Substitutions in an antibody Fv modelled against Csm2

The target is the CRISPR system Cms protein Csm2 from Chloroflexota.

Target sequence: MSRINLNAIVVQGDAATLVAEAEELGKQLVQQRLSTSQIRNIFGTVRRIEMNWPERPQDEAERQRVTKSQRELLLLKPKMAYQAKRERGRGVGMLTDVLSEAIDLVGKDRTKFQHFVDFFEAILAYHKAHGGN

Starting Fv, numbered sequentially along each chain: VH: QVQLVQSGAEVKKPGASVKVSCKASGYTLIYVYVNWVRQATGQGLEWMGWIQEILGITGYAQKFQGRVTMTRNTSISTAYMELSSLRSEDTAVYYCARQPYSSPAYFLYYWGQGTTVTVSS VL: QSVLTQPPSVSAAPGQKVTISCSGSSSNSLGGGVSWYQQLPGTAPKLLIYDNNKRQSGIPDRFSGSKSGTSATLGITGLQTGDEADYYCGTRDGNSPRGKVFGGGTKLTVL

Co-folded model of the target and the binder:
């Protein structure tokens, strides 16, 4: 279990918890010398999924896009695990372990997916705000 | 108190571009989405897009894809919106507005004073 | 171009109550939460209500919001002549990441 309250963040959509936990993790990632170049492809994949995941599917094609998007999100987990093994230092693994646990809480729920995206963005924003590269 | 101060009015010819600035003053905005909304005379509000100030990532309304570019300079707390290939129907007041960092809240908390852009020959 | 439907105008006398409706459509059920903005003549919009019924700091409690099904309502009691303005509802555009959409606006006249 992550020490981060991911249920409050992803399932419940608690914005105060999201912001506080993202800032703390962002600071830790600066200390672990995470570079945004190490995670760029993962963040790009998440942004692409967000662009393609309809909020209110209105026909079968859009419902199939939901299924495809959730599958792509789940397949991000092994990609993150592989990248954490390839990268030097603990920063990538620290981030990807948290993100992998958060993905498990999303399921097919577009609102929970948005909470996950918000959290990932907040972590990267605070990482940069606190001096990360 | 947070204030968003926008650049002055612009008069442009069709086919030109305009770049409007939006500076946060009196308070540093570190982590927010800056949204751009326009309003033609006697018309309603039209959302154009956002830029995430720290990361520089953007999202544009489909209507403006290919014509709008949103940028920022975080060292001076300033966001920019550039609209190209201007037409007379782009004549409007252009607002910047701050979106709070929270989900699922999709509201615009602070607004700039507006920048009038007039497109005429 | 308005996905959200508002009456074009409403009016009431000072001291009375008025409500302004905001109706979703087949493409927007208001599930992202509703905000309400006041635009006084010649000024920028100002946030009144967010997340359906939460009042922004500094907004008097005579302004209220509610949502039921695919419809939202702004209520204003104790009308004052300074309340004469355009009022817009806003919500999430479900087909654009973090996109926003507004109603067409309602002109409130205080007679």
């Amino acid at each position: 279990m992550s020490r981060i309250n991911l249920n409050a963040i992803v399932v419940q959509g608690d914005a105060a918890t999201l912001v506080a936990e993202a800032e703390e993790l962002g600071k830790q990632l600066v200390q672990q010398r995470l570079s945004t170049s190490q995670i760029r492809n993962i963040f790009g994949t998440v942004r692409r999924i967000e662009m393609n995941w309809p909020e209110r599917p209105q026909d079968e094609a859009e419902r199939q896009r939901v299924t495809k998007s959730q599958r792509e999100l789940l397949l991000l987990k092994p990609k993150m695990a592989y990248q954490a093994k390839r990268e030097r230092g603990r920063g990538v693994g620290m981030l990807t372990d948290v993100l992998s646990e958060a993905i498990d809480l999303v399921g097919k729920d577009r609102t929970k997916f948005q909470h996950f995206v918000d959290f990932f963005e907040a972590i990267l924003a605070y990482h940069k705000a606190h001096g990360g590269n | 108190q947070v204030q968003l101060v926008q650049s002055g009015a612009e008069v442009k010819k069709p086919g030109a571009s305009v770049k409007v600035s939006c500076k946060a003053s009196g308070y540093t905005l570190i982590y927010v989405y800056v949204n751009w909304v326009r309003q033609a005379t006697g018309q309603g509000l039209e959302w154009m897009g956002w830029i995430q100030e720290i990361l520089g990532i953007t999202g544009y309304a489909q209507k403006f894809q290919g014509r709008v570019t949103m940028t920022r300079n975080t060292s001076i707390s300033t966001a920019y919106m550039e609209l190209s290939s201007l037409r007379s129907e782009d004549t409007a007041v252009y607002y910047c507005a701050r979106q709070p960092y929270s989900s699922p809240a999709y509201f615009l908390y602070y607004w700039g004073q507006g920048t009038t852009v007039t497109v005429s020959s | 171009q308005s996905v959200l439907t508002q009456p074009p105008s409403v009016s009431a006398a000072p001291g009375q109550k008025v409500t302004i409706s905001c109706s979703g459509s087949s493409s927007n059920s208001l599930g992202g939460g509703v905000s309400w903005y006041q635009q006084l003549p010649g000024t920028a919009p100002k946030l009144l209500i967010y997340d359906n019924n939460k009042r922004q700091s500094g907004i008097p409690d005579r302004f209220s919001g509610s949502k039921s099904g695919t419809s939202a309502t702004l209520g204003i009691t104790g009308l004052q002549t300074g309340d004469e303005a355009d009022y817009y509802c806003g919500t999430r555009d479900g087909n654009s990441p973090r996109g926003k959409v507004f109603g067409g606006g309602t002109k409130l006249t205080v007679l």

All structures and outcomes here are computed predictions, and none is measured in a lab.

The first variant changes L to I at heavy position 55 in CDR-H2, where the leucine rests against target L124 and A125. Predicted affinity for the target is reduced relative to the starting design. The variant cannot be placed reliably on the target, so its contacts are unknown. Isoleucine is similarly hydrophobic but branches closer to the backbone, which may fit this helix surface less well. The starting design remains the current lead.

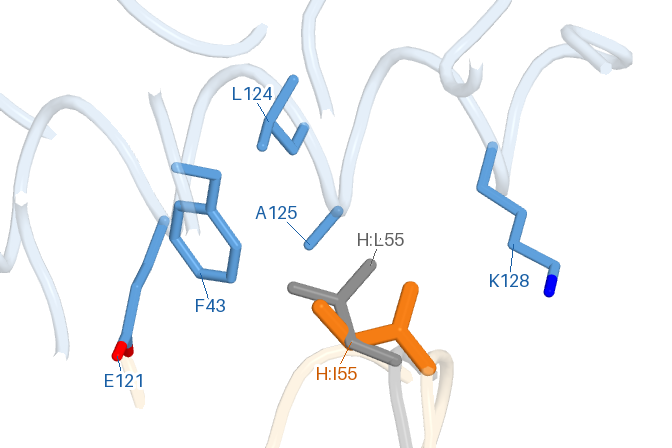
Heavy L to I at position 55, overlaid on the earlier pose, with the old side chain in gray, the new one in orange and target F43, E121, L124, A125 and K128 in blue. Only one of the repeated predictions is pictured each time, with dashes for its possible hydrogen bonds; the description keeps to bonds found in a majority of the models.

Next is P to Q at light position 97 in CDR-L3, where the proline lies against target E50 and M51. In summary, the prediction is an improvement. The glutamine still contacts E50 and hydrogen bonds to both target R47 and E50. Heavy I57 gains contact with target E121 and the heavy T58 backbone bonds to target R47, while light R98 loses its salt bridge to target D118. An amide can both donate and accept hydrogen bonds, which probably suits this pair of oppositely charged residues. This variant becomes the current lead.

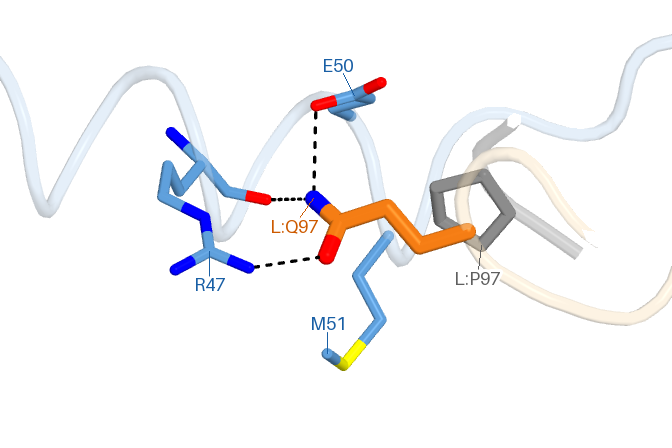
Light P to Q at position 97, with target R47, E50 and M51.

N to Y at light position 52 replaces a CDR-L2 asparagine that has no consistent contact with the target. Swapped into the current lead, it does not appreciably alter predicted binding. The tyrosine finds no stable partner either, which likely explains the indifference, although some contacts rearrange elsewhere. The substitution is not kept.

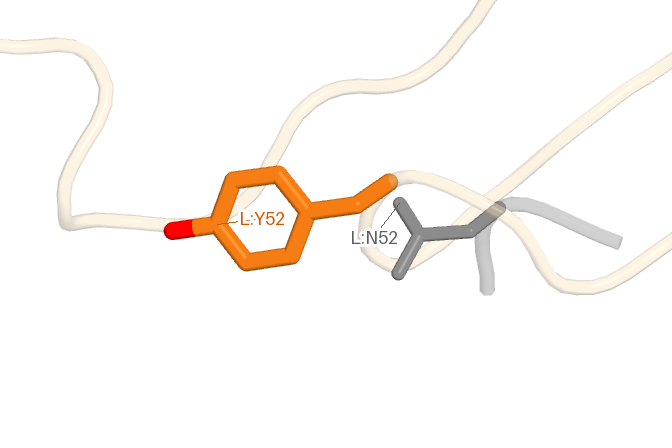
Light N to Y at position 52, with no target residue near enough to draw.

Y to L at heavy position 31 replaces a CDR-H1 tyrosine that leans on target Y126. Set against the current lead, the variant has superior predicted binding. The leucine retains Y126 and also reaches target V19 and A122. A smaller, flexible nonpolar side chain seems to settle into this largely hydrophobic patch better than a rigid ring. The current lead now carries heavy L31 along with light Q97.

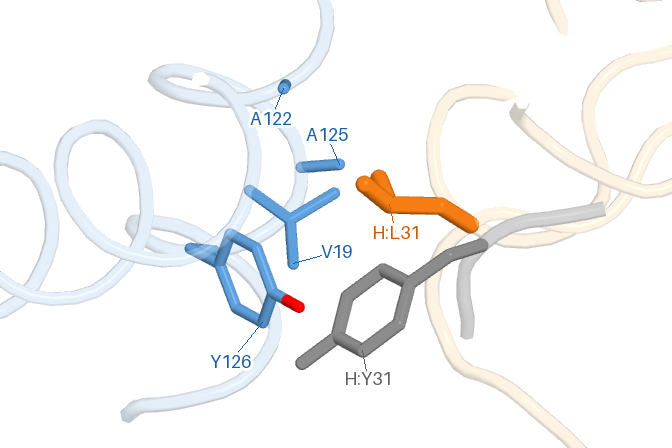
Heavy Y to L at position 31, with target V19, A122, A125 and Y126.

I to N at heavy position 57 alters a CDR-H2 residue that sits against target F43, R47 and E121. Computed affinity is greatly reduced. The asparagine only grazes those residues, and heavy I30 loses contact with target A129. A short polar side chain is probably a poor match for the phenyl ring and the aliphatic stems of the charged residues. Heavy I57 stays.

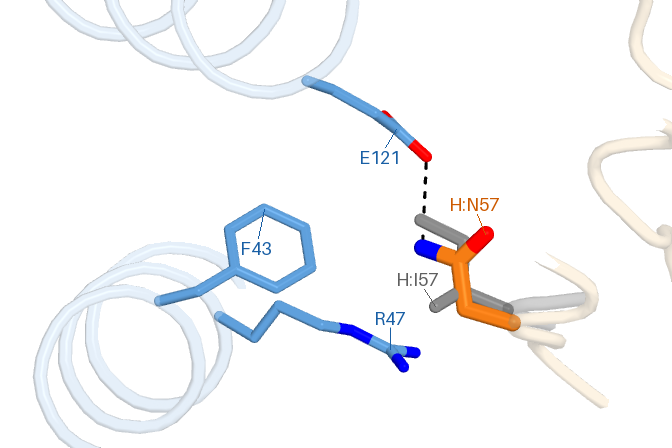
Heavy I to N at position 57, with target F43, R47 and E121.

G to P at light position 94 changes a CDR-L3 glycine that just brushes target E55. The modelled result is a setback. The proline makes only marginal contact with target M51. Light Q97 gains packing against target R47 as heavy I57 loses it, and target R56 loses a hydrogen bond from light S29 and ends up near the like charge of light K67. Proline's restricted backbone may reshape the loop and unsettle its surroundings. The current lead is unchanged.

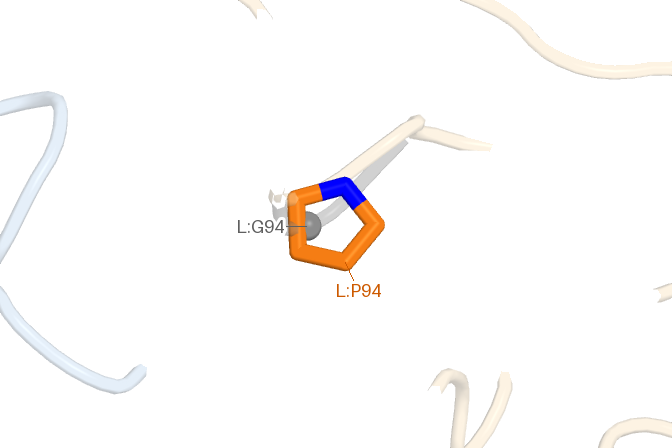
Light G to P at position 94, with the old binder overlaid on the new pose and no target residue near enough to draw.

R to W at light position 98 replaces a CDR-L3 arginine that forms salt bridges with target E50 and E121 while lying near the positive charge of target R47. Introduced into the current lead, the change severely impairs predicted binding. No dependable binding geometry emerges, so there are no new contacts to read. The likely cost is the loss of a positive charge between the glutamates, perhaps compounded by the bulk of the indole. Light R98 is retained.

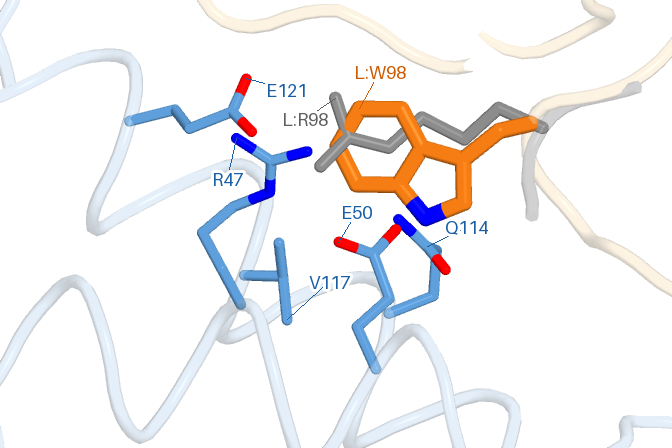
Light R to W at position 98, overlaid on the earlier pose, with target R47, E50, Q114, V117 and E121.

W to L at heavy position 50 changes a CDR-H2 tryptophan in only glancing contact with target R47. Compared with the current lead, the variant is predicted to be far inferior. The leucine has no lasting target contact. Heavy I30 leaves target A129, heavy T58 loses its backbone bond to target R47, and heavy Y101 moves its hydrogen bond from the backbone of target D118 to that of E121. These scattered effects suggest that the tryptophan braces the binding loops. It stays in place.

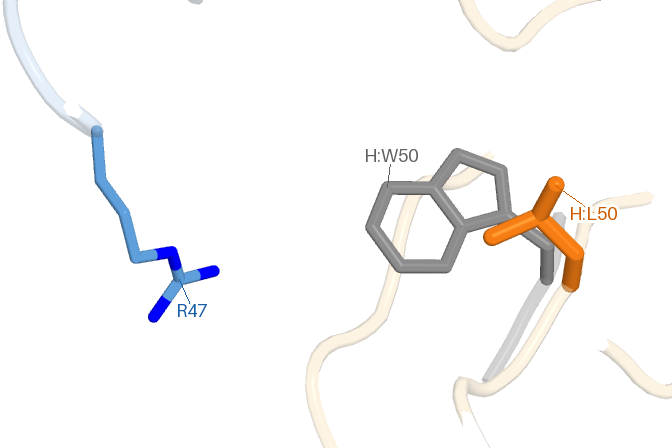
Heavy W to L at position 50, with target R47.

G to A at light position 94 returns to the glycine at the edge of target E55. Predicted affinity is reduced. The alanine only skims target M51, and target R47 loses its contacts with heavy I57 and the heavy T58 backbone. Since alanine and proline both fare worse, the loop may need a backbone conformation or a close clearance that glycine best allows. The glycine is kept.

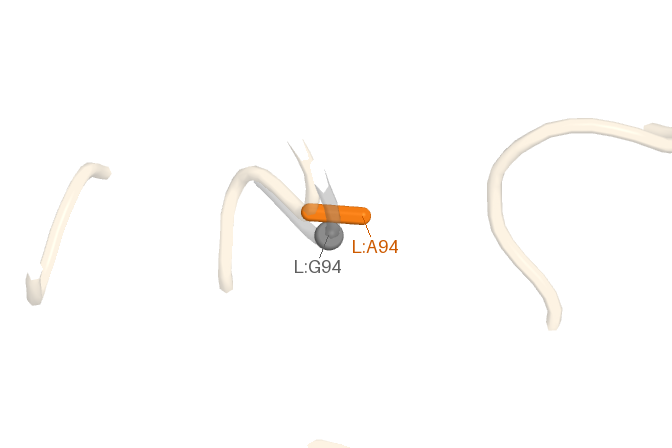
Light G to A at position 94, with the old binder overlaid on the new pose and no target residue near enough to draw.

F to G at heavy position 107 removes a CDR-H3 ring that makes no regular contact with the target. The computed result is an improvement. The glycine does not engage the target either, but the Fv shifts its position. Heavy L31 now meets target D118 and E121 and leaves Y126, and heavy S102 gains a hydrogen bond to target Q114. Heavy I30 and I57 give up target A129 and R47, respectively. The benefit appears indirect, perhaps because a less bulky, more flexible loop lets the Fv reseat, though the contacts alone do not settle this. Heavy G107 joins the current lead.

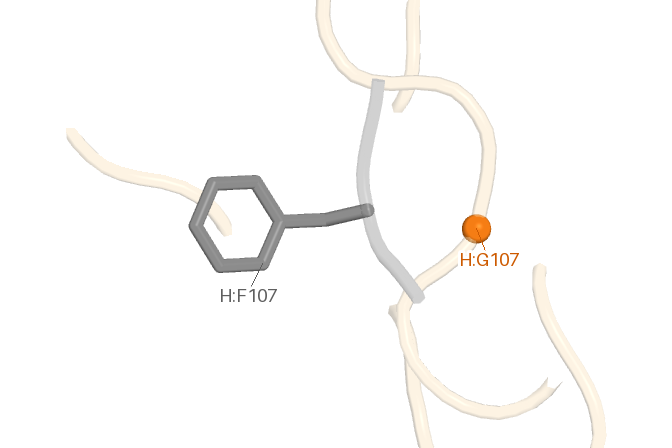
Heavy F to G at position 107, with no target residue near enough to draw.

I to G at heavy position 30 removes a CDR-H1 side chain that covers target A125 and Y126. Placed in the current lead, this change sharply weakens modelled binding. The glycine holds no target contact, and neighbouring heavy L31 loses target D118. The isoleucine probably both buries nonpolar surface and helps position its neighbour. The substitution is dropped.

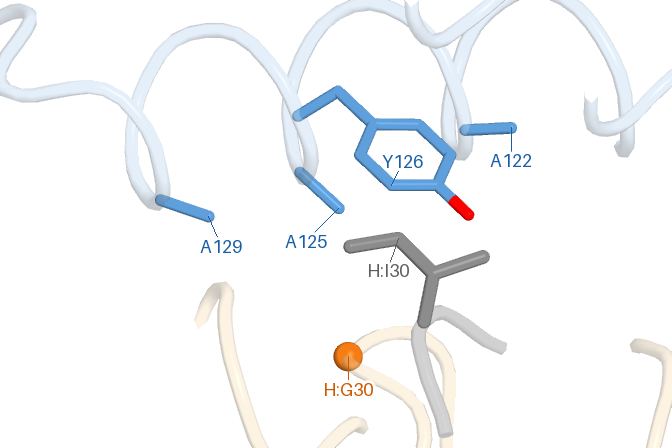
Heavy I to G at position 30, with target A122, A125, Y126 and A129.

Q to P at light position 97 restores the starting residue. In the current lead, the glutamine hydrogen bonds to target E50 and to both the side chain and backbone of target R47, and it rests on target M51. Against that lead, the variant's predicted binding is much inferior. The proline simply lies against E50, and the pose moves, bringing heavy I57 onto target R47 and the light S26 backbone into a bond with target R56. The exchange favors glutamine in both directions, which supports the inference that its hydrogen bonds matter. Light Q97 stays.

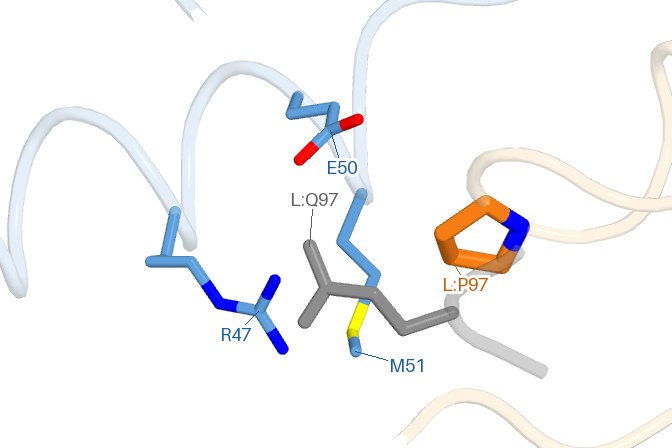
Light Q to P at position 97, with target R47, E50 and M51.

N to Y at light position 52 comes up again, now in a lead carrying heavy L31 and G107, where the asparagine still has no stable target partner. Predicted affinity is essentially unchanged. This time the tyrosine lies against target R56 and hydrogen bonds to it. A new contact need not bring a gain, and this one may be offset by the cost of ordering an arginine in a target loop. The current lead keeps light N52.

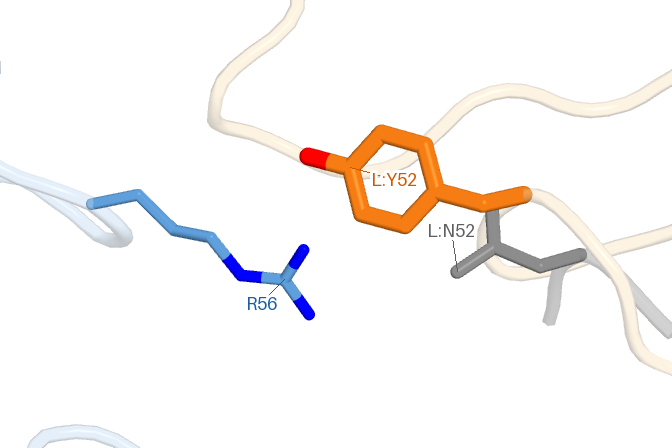
Light N to Y at position 52, with target R56.

S to D at light position 96 changes a CDR-L3 serine that lightly touches target M51. The prediction amounts to a setback. The aspartate makes no persistent target contact. The hydrogen bonds from the heavy T58 backbone to target R47 and from light Q97 to the R47 backbone disappear. Light R98 comes near the like charge of R47, although a similar pairing between light R92 and target R110 is relieved. The added negative charge may disturb the loop's arrangement around R47. The serine is retained.

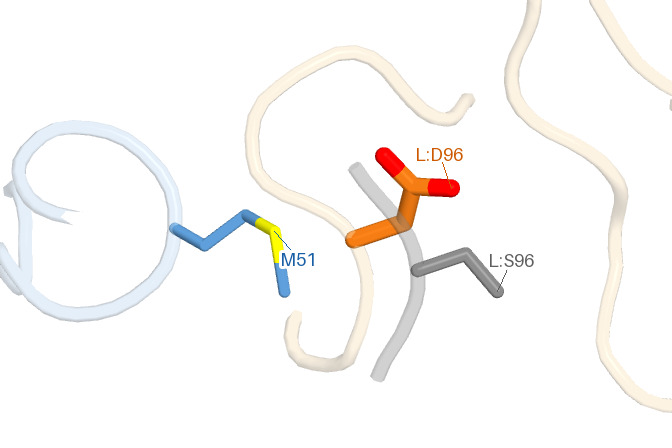
Light S to D at position 96, with target M51.

S to R at heavy position 102 replaces a CDR-H3 serine that hydrogen bonds to target Q114 and D118, with its backbone also bonding to D118. Swapped into the current lead, it strongly impairs predicted binding. The arginine finds no steady partner and the pose shifts. Heavy L31 trades target D118 and E121 for Y126, while heavy I30 picks up target A129 and heavy I57 picks up target E121. Despite the nearby acidic residue, arginine is probably too long for a site where serine bonds at close range. Heavy S102 stays.

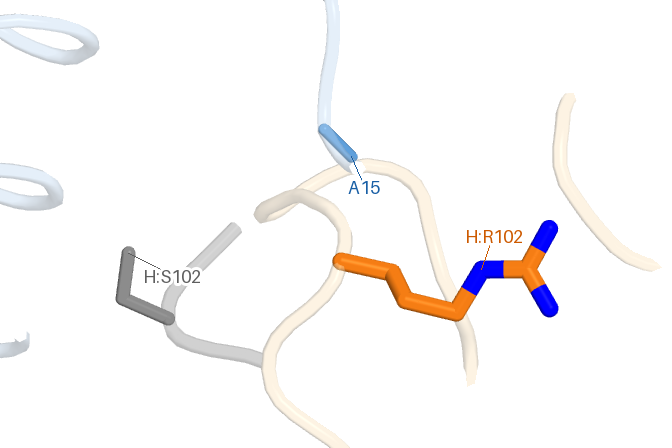
Heavy S to R at position 102, with the old binder overlaid on the new pose and target A15 shown.

L to Y at heavy position 31 restores the starting residue where the leucine now nestles against target D118, E121 and A122. Set beside the current lead, the variant is far inferior in computed binding. The tyrosine has no consistent target contact, and the Fv moves. Heavy I30 loses target A125 and Y126 and heavy I57 loses target F43, while light Q97 gains packing on target E50. The larger ring seems to prevent close seating against the helix, in line with the earlier preference for leucine. The substitution is not carried forward.

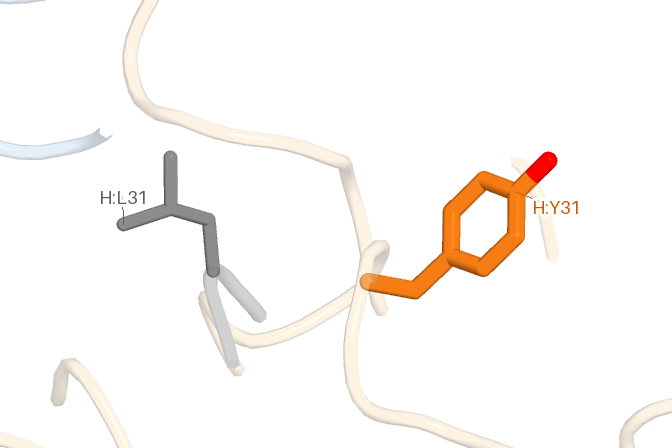
Heavy L to Y at position 31, with the old binder overlaid on the new pose and no target residue near enough to draw.

The best design overall carries P to Q at light position 97, Y to L at heavy position 31 and F to G at heavy position 107. Its predicted binding is far better than that of the start, and its interface is modelled with confidence.

Final sequence: VH: QVQLVQSGAEVKKPGASVKVSCKASGYTLILVYVNWVRQATGQGLEWMGWIQEILGITGYAQKFQGRVTMTRNTSISTAYMELSSLRSEDTAVYYCARQPYSSPAYGLYYWGQGTTVTVSS VL: QSVLTQPPSVSAAPGQKVTISCSGSSSNSLGGGVSWYQQLPGTAPKLLIYDNNKRQSGIPDRFSGSKSGTSATLGITGLQTGDEADYYCGTRDGNSQRGKVFGGGTKLTVL

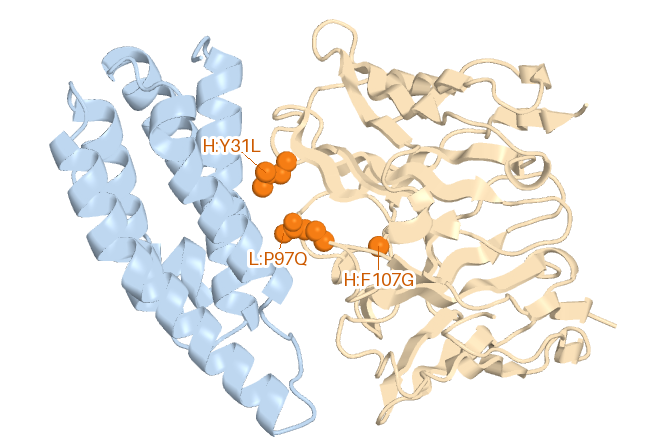
The whole final complex, with the target in pale blue, the binder in pale orange and the side chains that differ from the start as orange spheres.

The predictions favor a binder that lays aliphatic side chains along the target helix from D118 to K128 and against nearby target F43. Heavy I30, L31, L55 and I57 carry this packing, and shape matters, since leucine is preferred to tyrosine at 31 and even to isoleucine at 55. The polar part of the site favors a small hydrogen-bonding serine at heavy 102 for target Q114 and D118, a glutamine at light 97 for target R47 and E50, and an arginine at light 98 between target E50 and E121. Heavy Y33, I54 and Y101 and light R92 also make modelled contacts, but no variant tests them.

Among positions with little direct contact, the predictions favor tryptophan at heavy 50, glycine at heavy 107 and light 94, and serine over aspartate at light 96, probably through loop shape. Light 52 accepts asparagine or tyrosine about equally. The changes to avoid, by these predictions, are stripping the side chain from heavy 30, making heavy 57 polar, adding bulk at heavy 31 or 102, and giving up the hydrogen bonds and salt bridges of light 97 and 98.